# Mutating a nanobody against a DUF167 domain-containing protein

The target is a DUF167 domain-containing protein from a Candidatus Saccharibacteria bacterium.

Target sequence: MNVTKVTLTVKPNSKTDLVQKVGDELVVRVKARAVDGKANETVIKLVADYLGLPKTHLQIKRGATGKHKVIEIDT

Starting nanobody, numbered sequentially along the chain: DVQLQASGGGSVQAGGSLRLSCVASQNISSLVLMGWYRQVPGSQRERVALIVLSSISYAGSVEGRFTISRDNAKNSIYLQMNNLKPEDSAVYYCRASKGGSYWGQGTQVTVSS

Predicted complex (target, then binder):
Amino acid sequence: MNVTKVTLTVKPNSKTDLVQKVGDELVVRVKARAVDGKANETVIKLVADYLGLPKTHLQIKRGATGKHKVIEIDT
Amino acid sequence: DVQLQASGGGSVQAGGSLRLSCVASQNISSLVLMGWYRQVPGSQRERVALIVLSSISYAGSVEGRFTISRDNAKNSIYLQMNNLKPEDSAVYYCRASKGGSYWGQGTQVTVSS
């Protein structure tokens, strides 16, 4: 099975942790004030829960230090 | 809350074709993940084909033989299965997600040599 790529936009400094579908991408809101390595773990958990997939099957392939990220889903 | 109803299973000889259908109780355009899984007794369910947003992927064992598609007007997703092999025999489940996961009841596919 080939990997699926999903585009994310991370919005820090949000009131809640939340995932929303916006067109062909996901908008991921996190409470953290900046996007960093700890926030990436939260982003993966939130997206995995939202899709109903194991978080070990998701990895950030692009944008690890930025707001715009690409996640690969390894099936 | 999304209800899914799968159908189209049956018995075929190796090399044959089947088309599975899964009808959703709500508009499938709001779903973020739709797909097909299969399970052989004694094993975990395995992914067969997924649509995540607009991206499609397949298990390596079925790539080139199976095609997943959707029809928003009919609130349905499909799995076209060509060149079936005995190892494709399983119960097939459709799945959807939109902040929670929903599963259809299985439909049996049996491929005899």

All structures and binding outcomes here come from computation, not measurement.

## G99N

Gly99, in the binder's CDR3, forms a backbone-to-backbone hydrogen bond with Tyr50 in a target helix. Under G99N, interaction with the target is predicted to be essentially unaffected. Asn99 rests against Tyr50 but lacks that bond, so one contact may simply offset the other. The starting design remains the parent, the best design so far.

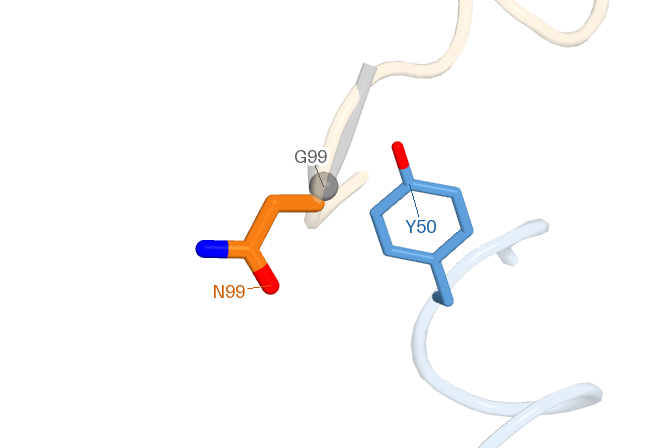
G99N beside target Tyr50, with the old side chain gray, the new one orange and target residues blue. Here and below, any dashes link polar atoms that lie close in one sampled model; only those that persist from model to model count as bonds in the text.

## G99V and S101R

Gly99 is replaced along with CDR3's Ser101, which grazes target Leu51 and Gly52. Together, G99V and S101R render the modelled binder less sticky toward the target. Arg101 lies against Gly52, but Val99 makes no lasting contact. A branched side chain may hinder the loop's approach to Tyr50, although arginine could share the blame.

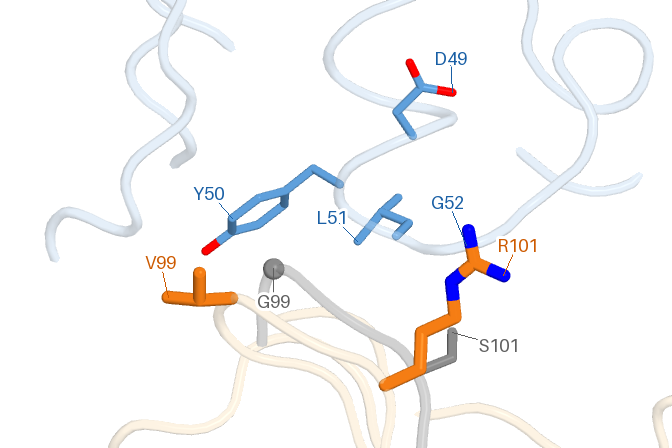
G99V and S101R with target Asp49, Tyr50, Leu51 and Gly52.

## Y58H and G99I

Tyr58 in CDR2 only brushes target Asn2, while Gly99 bonds to the Tyr50 backbone. The Y58H and G99I design is a weaker predicted binder than the parent. His58 remains peripheral, Ile99 leans on Tyr50, and the backbone bond passes to binder Gly100. The contacts do not explain the decline, though both designs with a branched hydrophobic residue at 99 fare poorly.

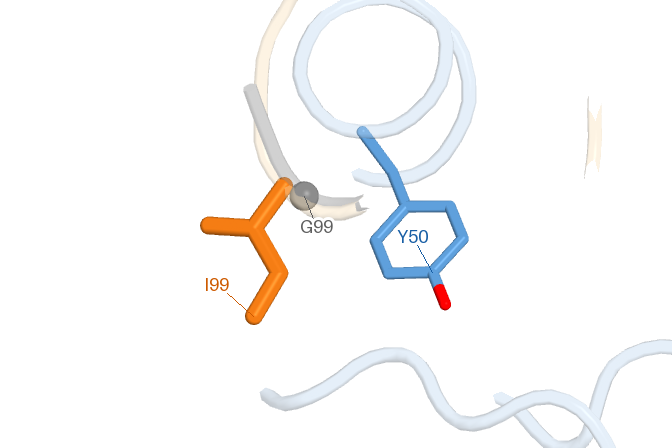
G99I beside target Tyr50.

## S54K and S101L

Ser54 in CDR2 hydrogen-bonds to Asp24 in a target loop, and Ser101 skims target Leu51 and Gly52. Compared with the parent, the binder carrying S54K and S101L shows no appreciable change in predicted affinity. Lys54 forms a salt bridge with Asp24, while Leu101 hardly reaches Gly52. The charges are complementary, but their attraction may only repay the cost of shedding water and fixing a flexible side chain.

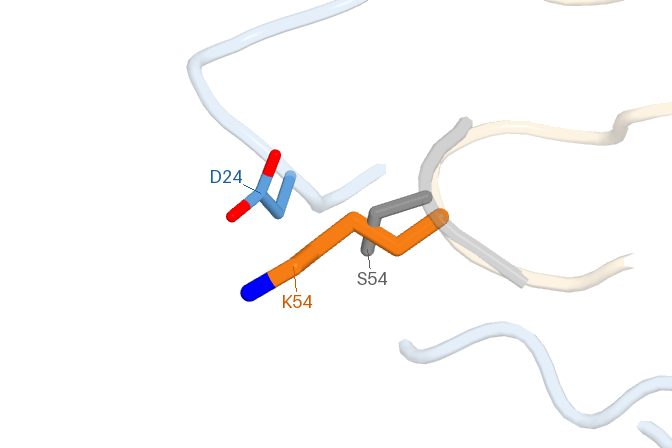
S54K beside target Asp24.

## S101G

This mutation removes the Ser101 side chain, which sits at the fringe of target Leu51 and Gly52. The design is expected to bind about as well as the parent. Gly101 has no persistent target contact, suggesting that serine contributes little here.

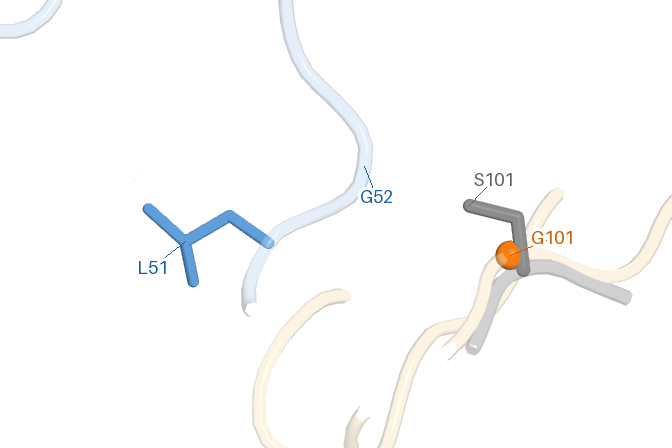
S101G near target Leu51 and Gly52.

## S57P

Ser57 in CDR2 lies against Asn2 and hydrogen-bonds to Thr4, both in a target strand. In the prediction, the S57P form grips the target about as tightly. Proline has no hydroxyl and only grazes Met1 and Thr4, and the bond from binder Glu63 to Asn2 disappears. New packing by binder Leu50 on target Thr75, and Ser54 on Asp24, may compensate.

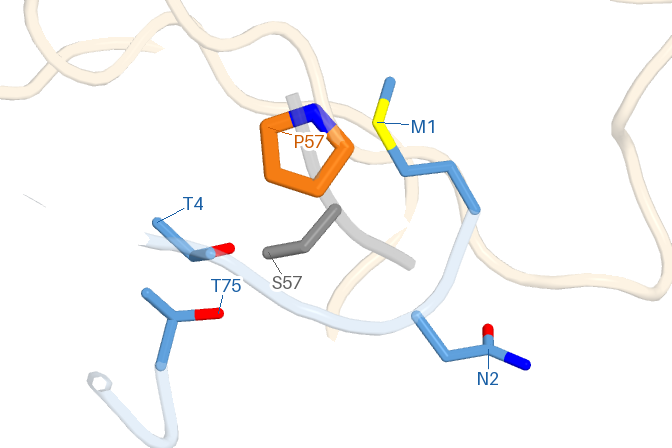
S57P with target Met1, Asn2, Thr4 and Thr75.

## S30A and Y58D

Ser30 in CDR1 has a glancing contact with target Lys21, as Tyr58 does with Asn2. With S30A and Y58D, the computed interaction is largely unchanged. Ala30 stays marginal and Asp58 loses touch with the target, so neither original side chain seems essential. Gly99's bond to Tyr50 also lapses, while binder Arg95 gains one to the backbone of target Leu51.

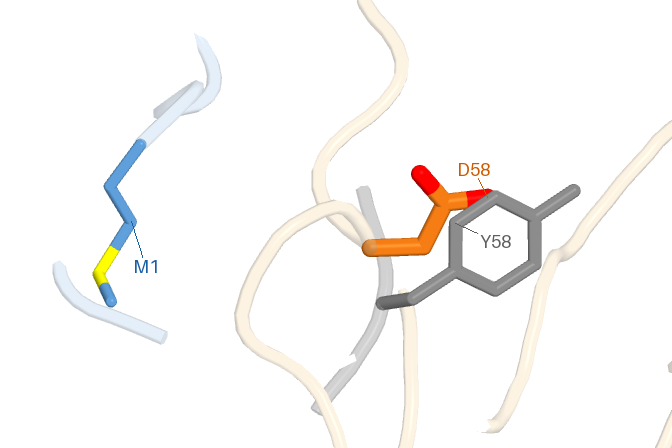
Y58D near target Met1.

## S57T and G99N

Ser57 contacts target Asn2 and Thr4, and Gly99 bonds to Tyr50. S57T and G99N leave the binder no more or less sticky in the model. Thr57 hydrogen-bonds to Thr75 instead. Asn99 both packs against Tyr50 and keeps the backbone bond, while Gly100 bonds to the backbone of target Asp49. Binder Ser55 and Glu63 lose contacts with the target's first strand, perhaps cancelling these gains.

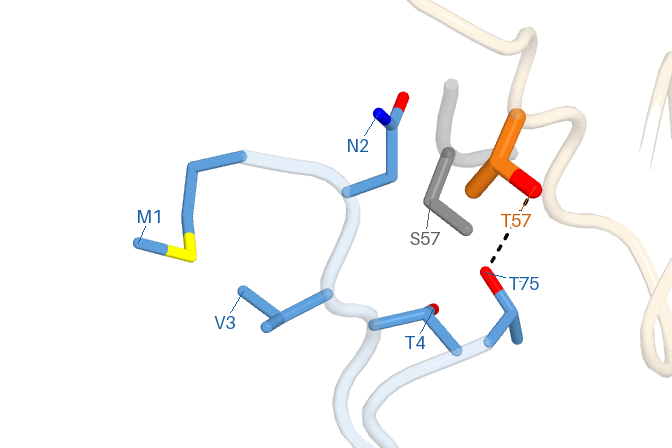
S57T with target Met1, Asn2, Val3, Thr4 and Thr75.

## A59Y

Ala59 in CDR2 has no regular contact with the target. A59Y is predicted to be about as effective a binder as the parent. The tyrosine reaches target Thr75, but binder Ser55 and Glu63 lose their bonds to Lys5 and Asn2. Extra bulk here appears to exchange contacts without improving the fit.

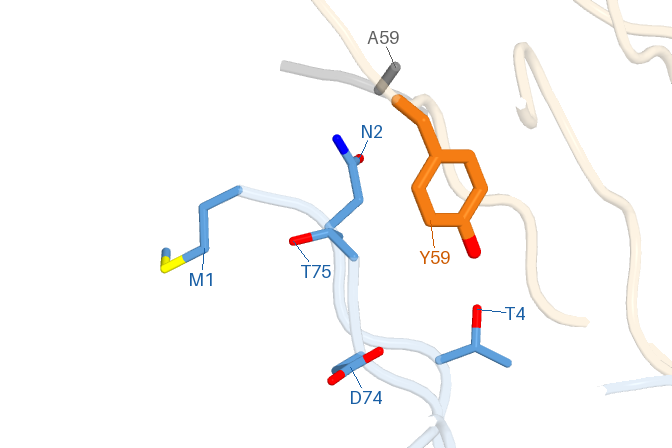
A59Y with target Met1, Asn2, Thr4, Asp74 and Thr75.

## L31Y and L33I

In CDR1, Leu31 brushes target Lys21 and Leu33 nestles against target Leu53. The binder carrying L31Y and L33I shows a loss of predicted affinity. It has no reliable placement on the target, so its contacts cannot be interpreted. A larger ring or branching nearer the backbone could disturb CDR1, but the effects cannot be separated.

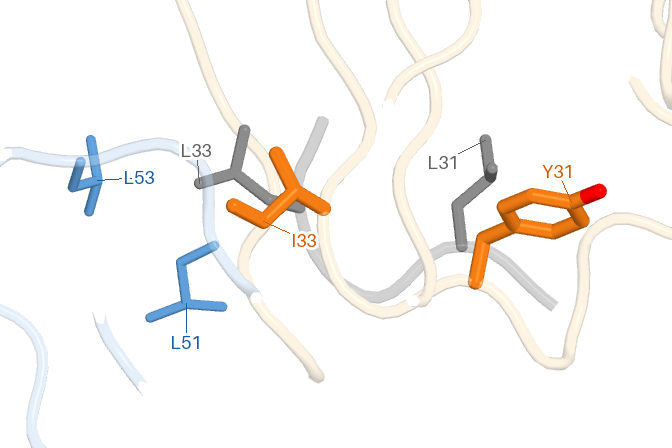
L31Y and L33I with target Leu51 and Leu53.

## S57M

Ser57, the partner of target Asn2 and Thr4, now gives way to a long hydrophobic residue. The S57M design is expected to bind about as avidly as the parent. Met57 spreads across target Thr4, Ile73 and Thr75, while binder Val52 loses Thr4 and Gly99 loses its bond to Tyr50. Position 57 seems permissive, accepting proline, threonine and methionine without clear benefit.

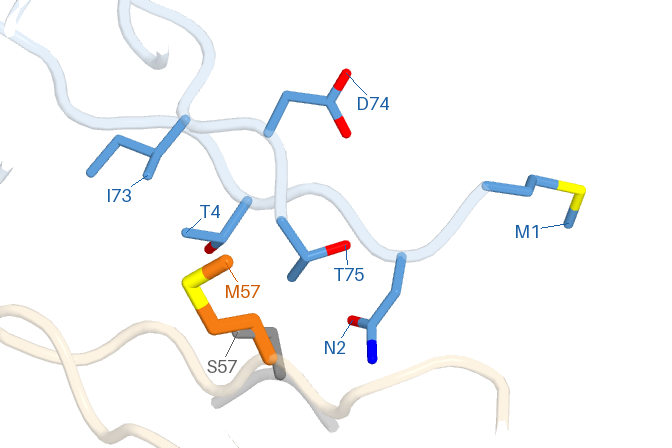
S57M with target Met1, Asn2, Thr4, Ile73, Asp74 and Thr75.

## V32I and G99L

Val32 in CDR1 sits against target Tyr50 and Leu51, and Gly99 bonds to the same tyrosine's backbone. The V32I and G99L form is predicted to grip far less tightly. No dependable bound arrangement emerges. Enlarging both residues may crowd the end of the target helix, though either mutation alone could be responsible.

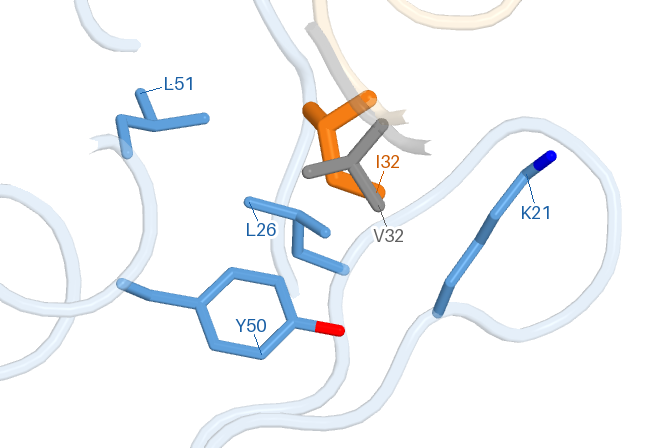
V32I with target Lys21, Leu26, Tyr50 and Leu51.

## V32P

Val32, the binder's hydrophobic contact with target Tyr50 and Leu51, is now changed alone. Under V32P, interaction with the target is strongly favoured in the prediction, and this design becomes the parent.

Pro32 touches the same residues. Elsewhere, binder Arg47 bonds to the backbone of target Thr75, Leu50 packs against Thr75, and Ser54 against Asp24, while hydrogen bonds to Asn2, Thr4 and Lys5 vanish. Similar shifts accompany neutral designs, so they hardly explain the gain. Proline's compact ring restricts the backbone and may hold CDR1 in a shape suited to the helix.

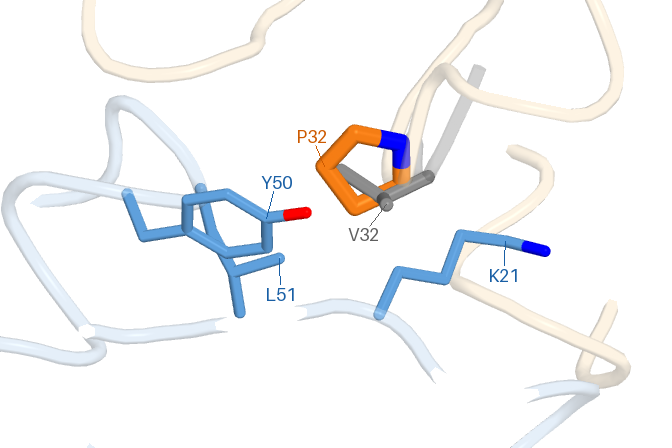
V32P with target Lys21, Tyr50 and Leu51.

## L50D and R95H

In the new parent, Leu50 of CDR2 rests on target Thr75, and Arg95 of CDR3 bonds to the backbone of target Gly52. L50D and R95H leave the binder about equally sticky in the model. Asp50 keeps the packing and adds a hydrogen bond to Thr75, while the shorter His95 loses contact and Arg47 loses its Thr75 bond. These changes may balance, and the parent is retained.

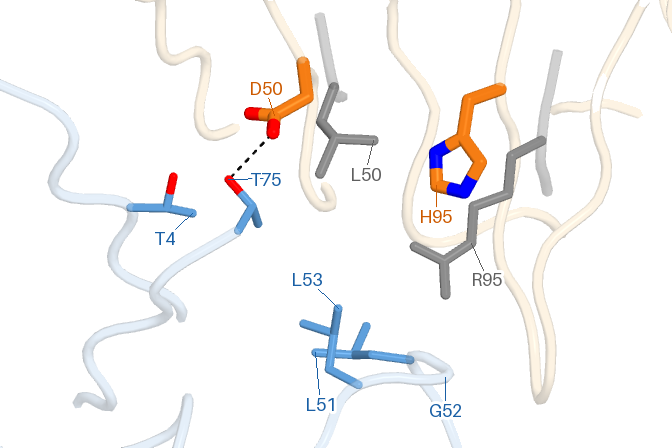
L50D and R95H with target Thr4, Leu51, Gly52, Leu53 and Thr75.

## S30A

Ser30 now lightly touches target Lys21 and Tyr50. As a variant of the parent, S30A is a comparably effective predicted binder. Ala30 still grazes Lys21, and the hydroxyl again appears dispensable.

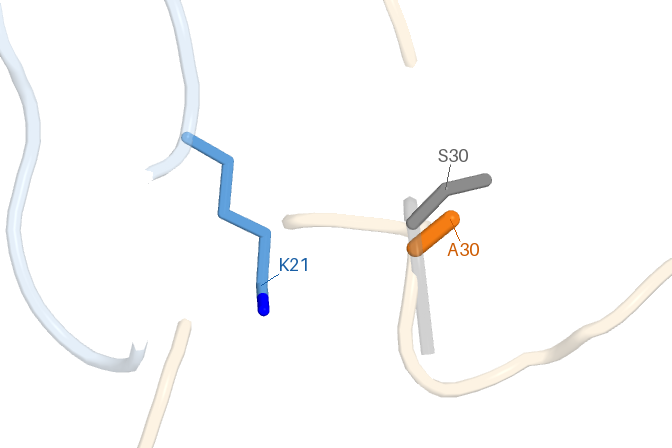
S30A near target Lys21.

## P32K and S54R

Pro32 lies against target Tyr50 and Leu51, and Ser54 against Asp24. Compared with the parent, the binder carrying P32K and S54R shows a large loss of predicted affinity. The model finds no convincing bound position. Lysine at 32 is the likelier cause, since it removes proline's constraint and brings charge to a hydrophobic patch, whereas a positive residue at 54 was tolerated earlier. Arg54 is not tested alone, however.

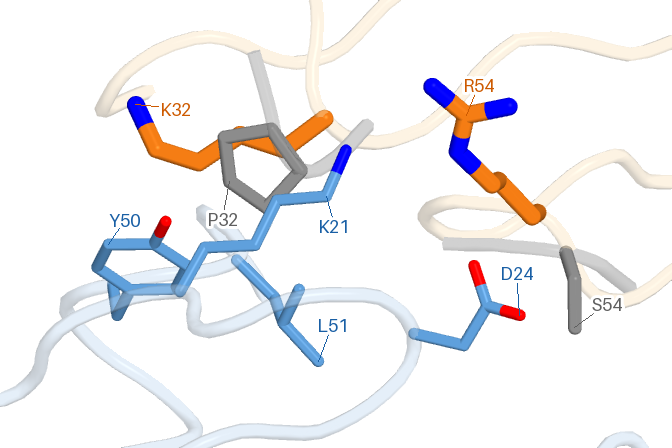
P32K and S54R with target Lys21, Asp24, Tyr50 and Leu51.

## K98I and G99N

In CDR3, Lys98 lies against target Tyr50 and Gly99 bonds to its backbone. The K98I and G99N design is expected to bind more avidly than the parent, and replaces it.

Ile98 and Asn99 both pack against Tyr50, the backbone bond survives, and Gly100 bonds to the backbone of target Asp49. Isoleucine may offer the aromatic ring a better nonpolar surface than lysine does. G99N brought no gain earlier, which points toward K98I, but neither is tested alone alongside Pro32, so the credit belongs to the pair.

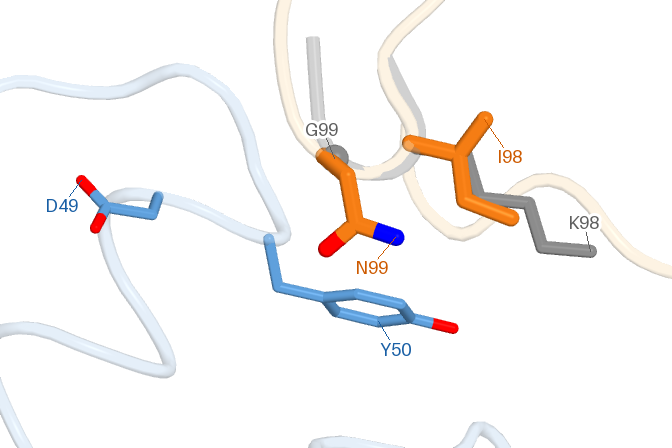
K98I and G99N with target Asp49 and Tyr50.

## What the target wants from a binder

The best design carries V32P, K98I and G99N. It is predicted to bind far better than the starting nanobody, with a confidently modelled interface.

Final sequence: DVQLQASGGGSVQAGGSLRLSCVASQNISSLPLMGWYRQVPGSQRERVALIVLSSISYAGSVEGRFTISRDNAKNSIYLQMNNLKPEDSAVYYCRASINGSYWGQGTQVTVSS

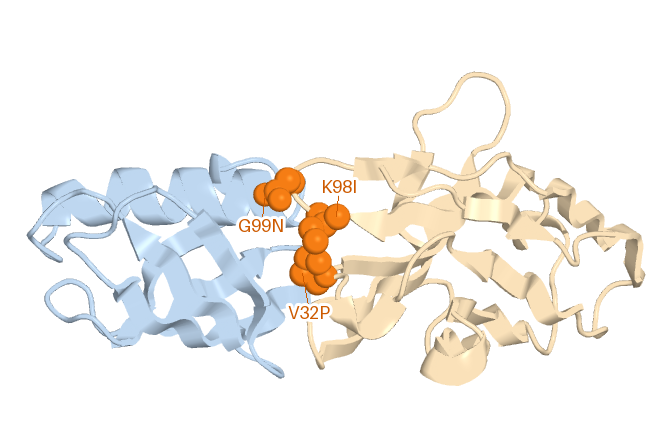
The final complex, with the target pale blue, the binder pale orange and side chains that differ from the start as orange spheres.

The predictions favour a close fit around target Tyr50 and Leu51. Binder position 32 does best with compact, rigid proline, supported by hydrophobic Ile98 paired with small, polar Asn99. CDR3 also hydrogen-bonds to the target backbone from Asp49 to Gly52, through Arg95, Ser97, Asn99, Gly100 and Ser101, although positions 95 and 101 tolerate change.

Binder Leu33 meets target Leu53, while binder Leu53 packs against target Val6, Lys21 and Asp24 through Leu26. Keeping both leucines is prudent, though neither is tested individually. Positions 30, 54 and 57 to 59 accept other side chains, but new contacts there with Asp24 or Thr75 bring no predicted gain.

The predictions discourage longer or charged residues at 32, branched hydrophobic residues at 99, and L31Y combined with L33I. Each warning rests on paired mutations, so it is less certain than the modelled benefit of proline at 32.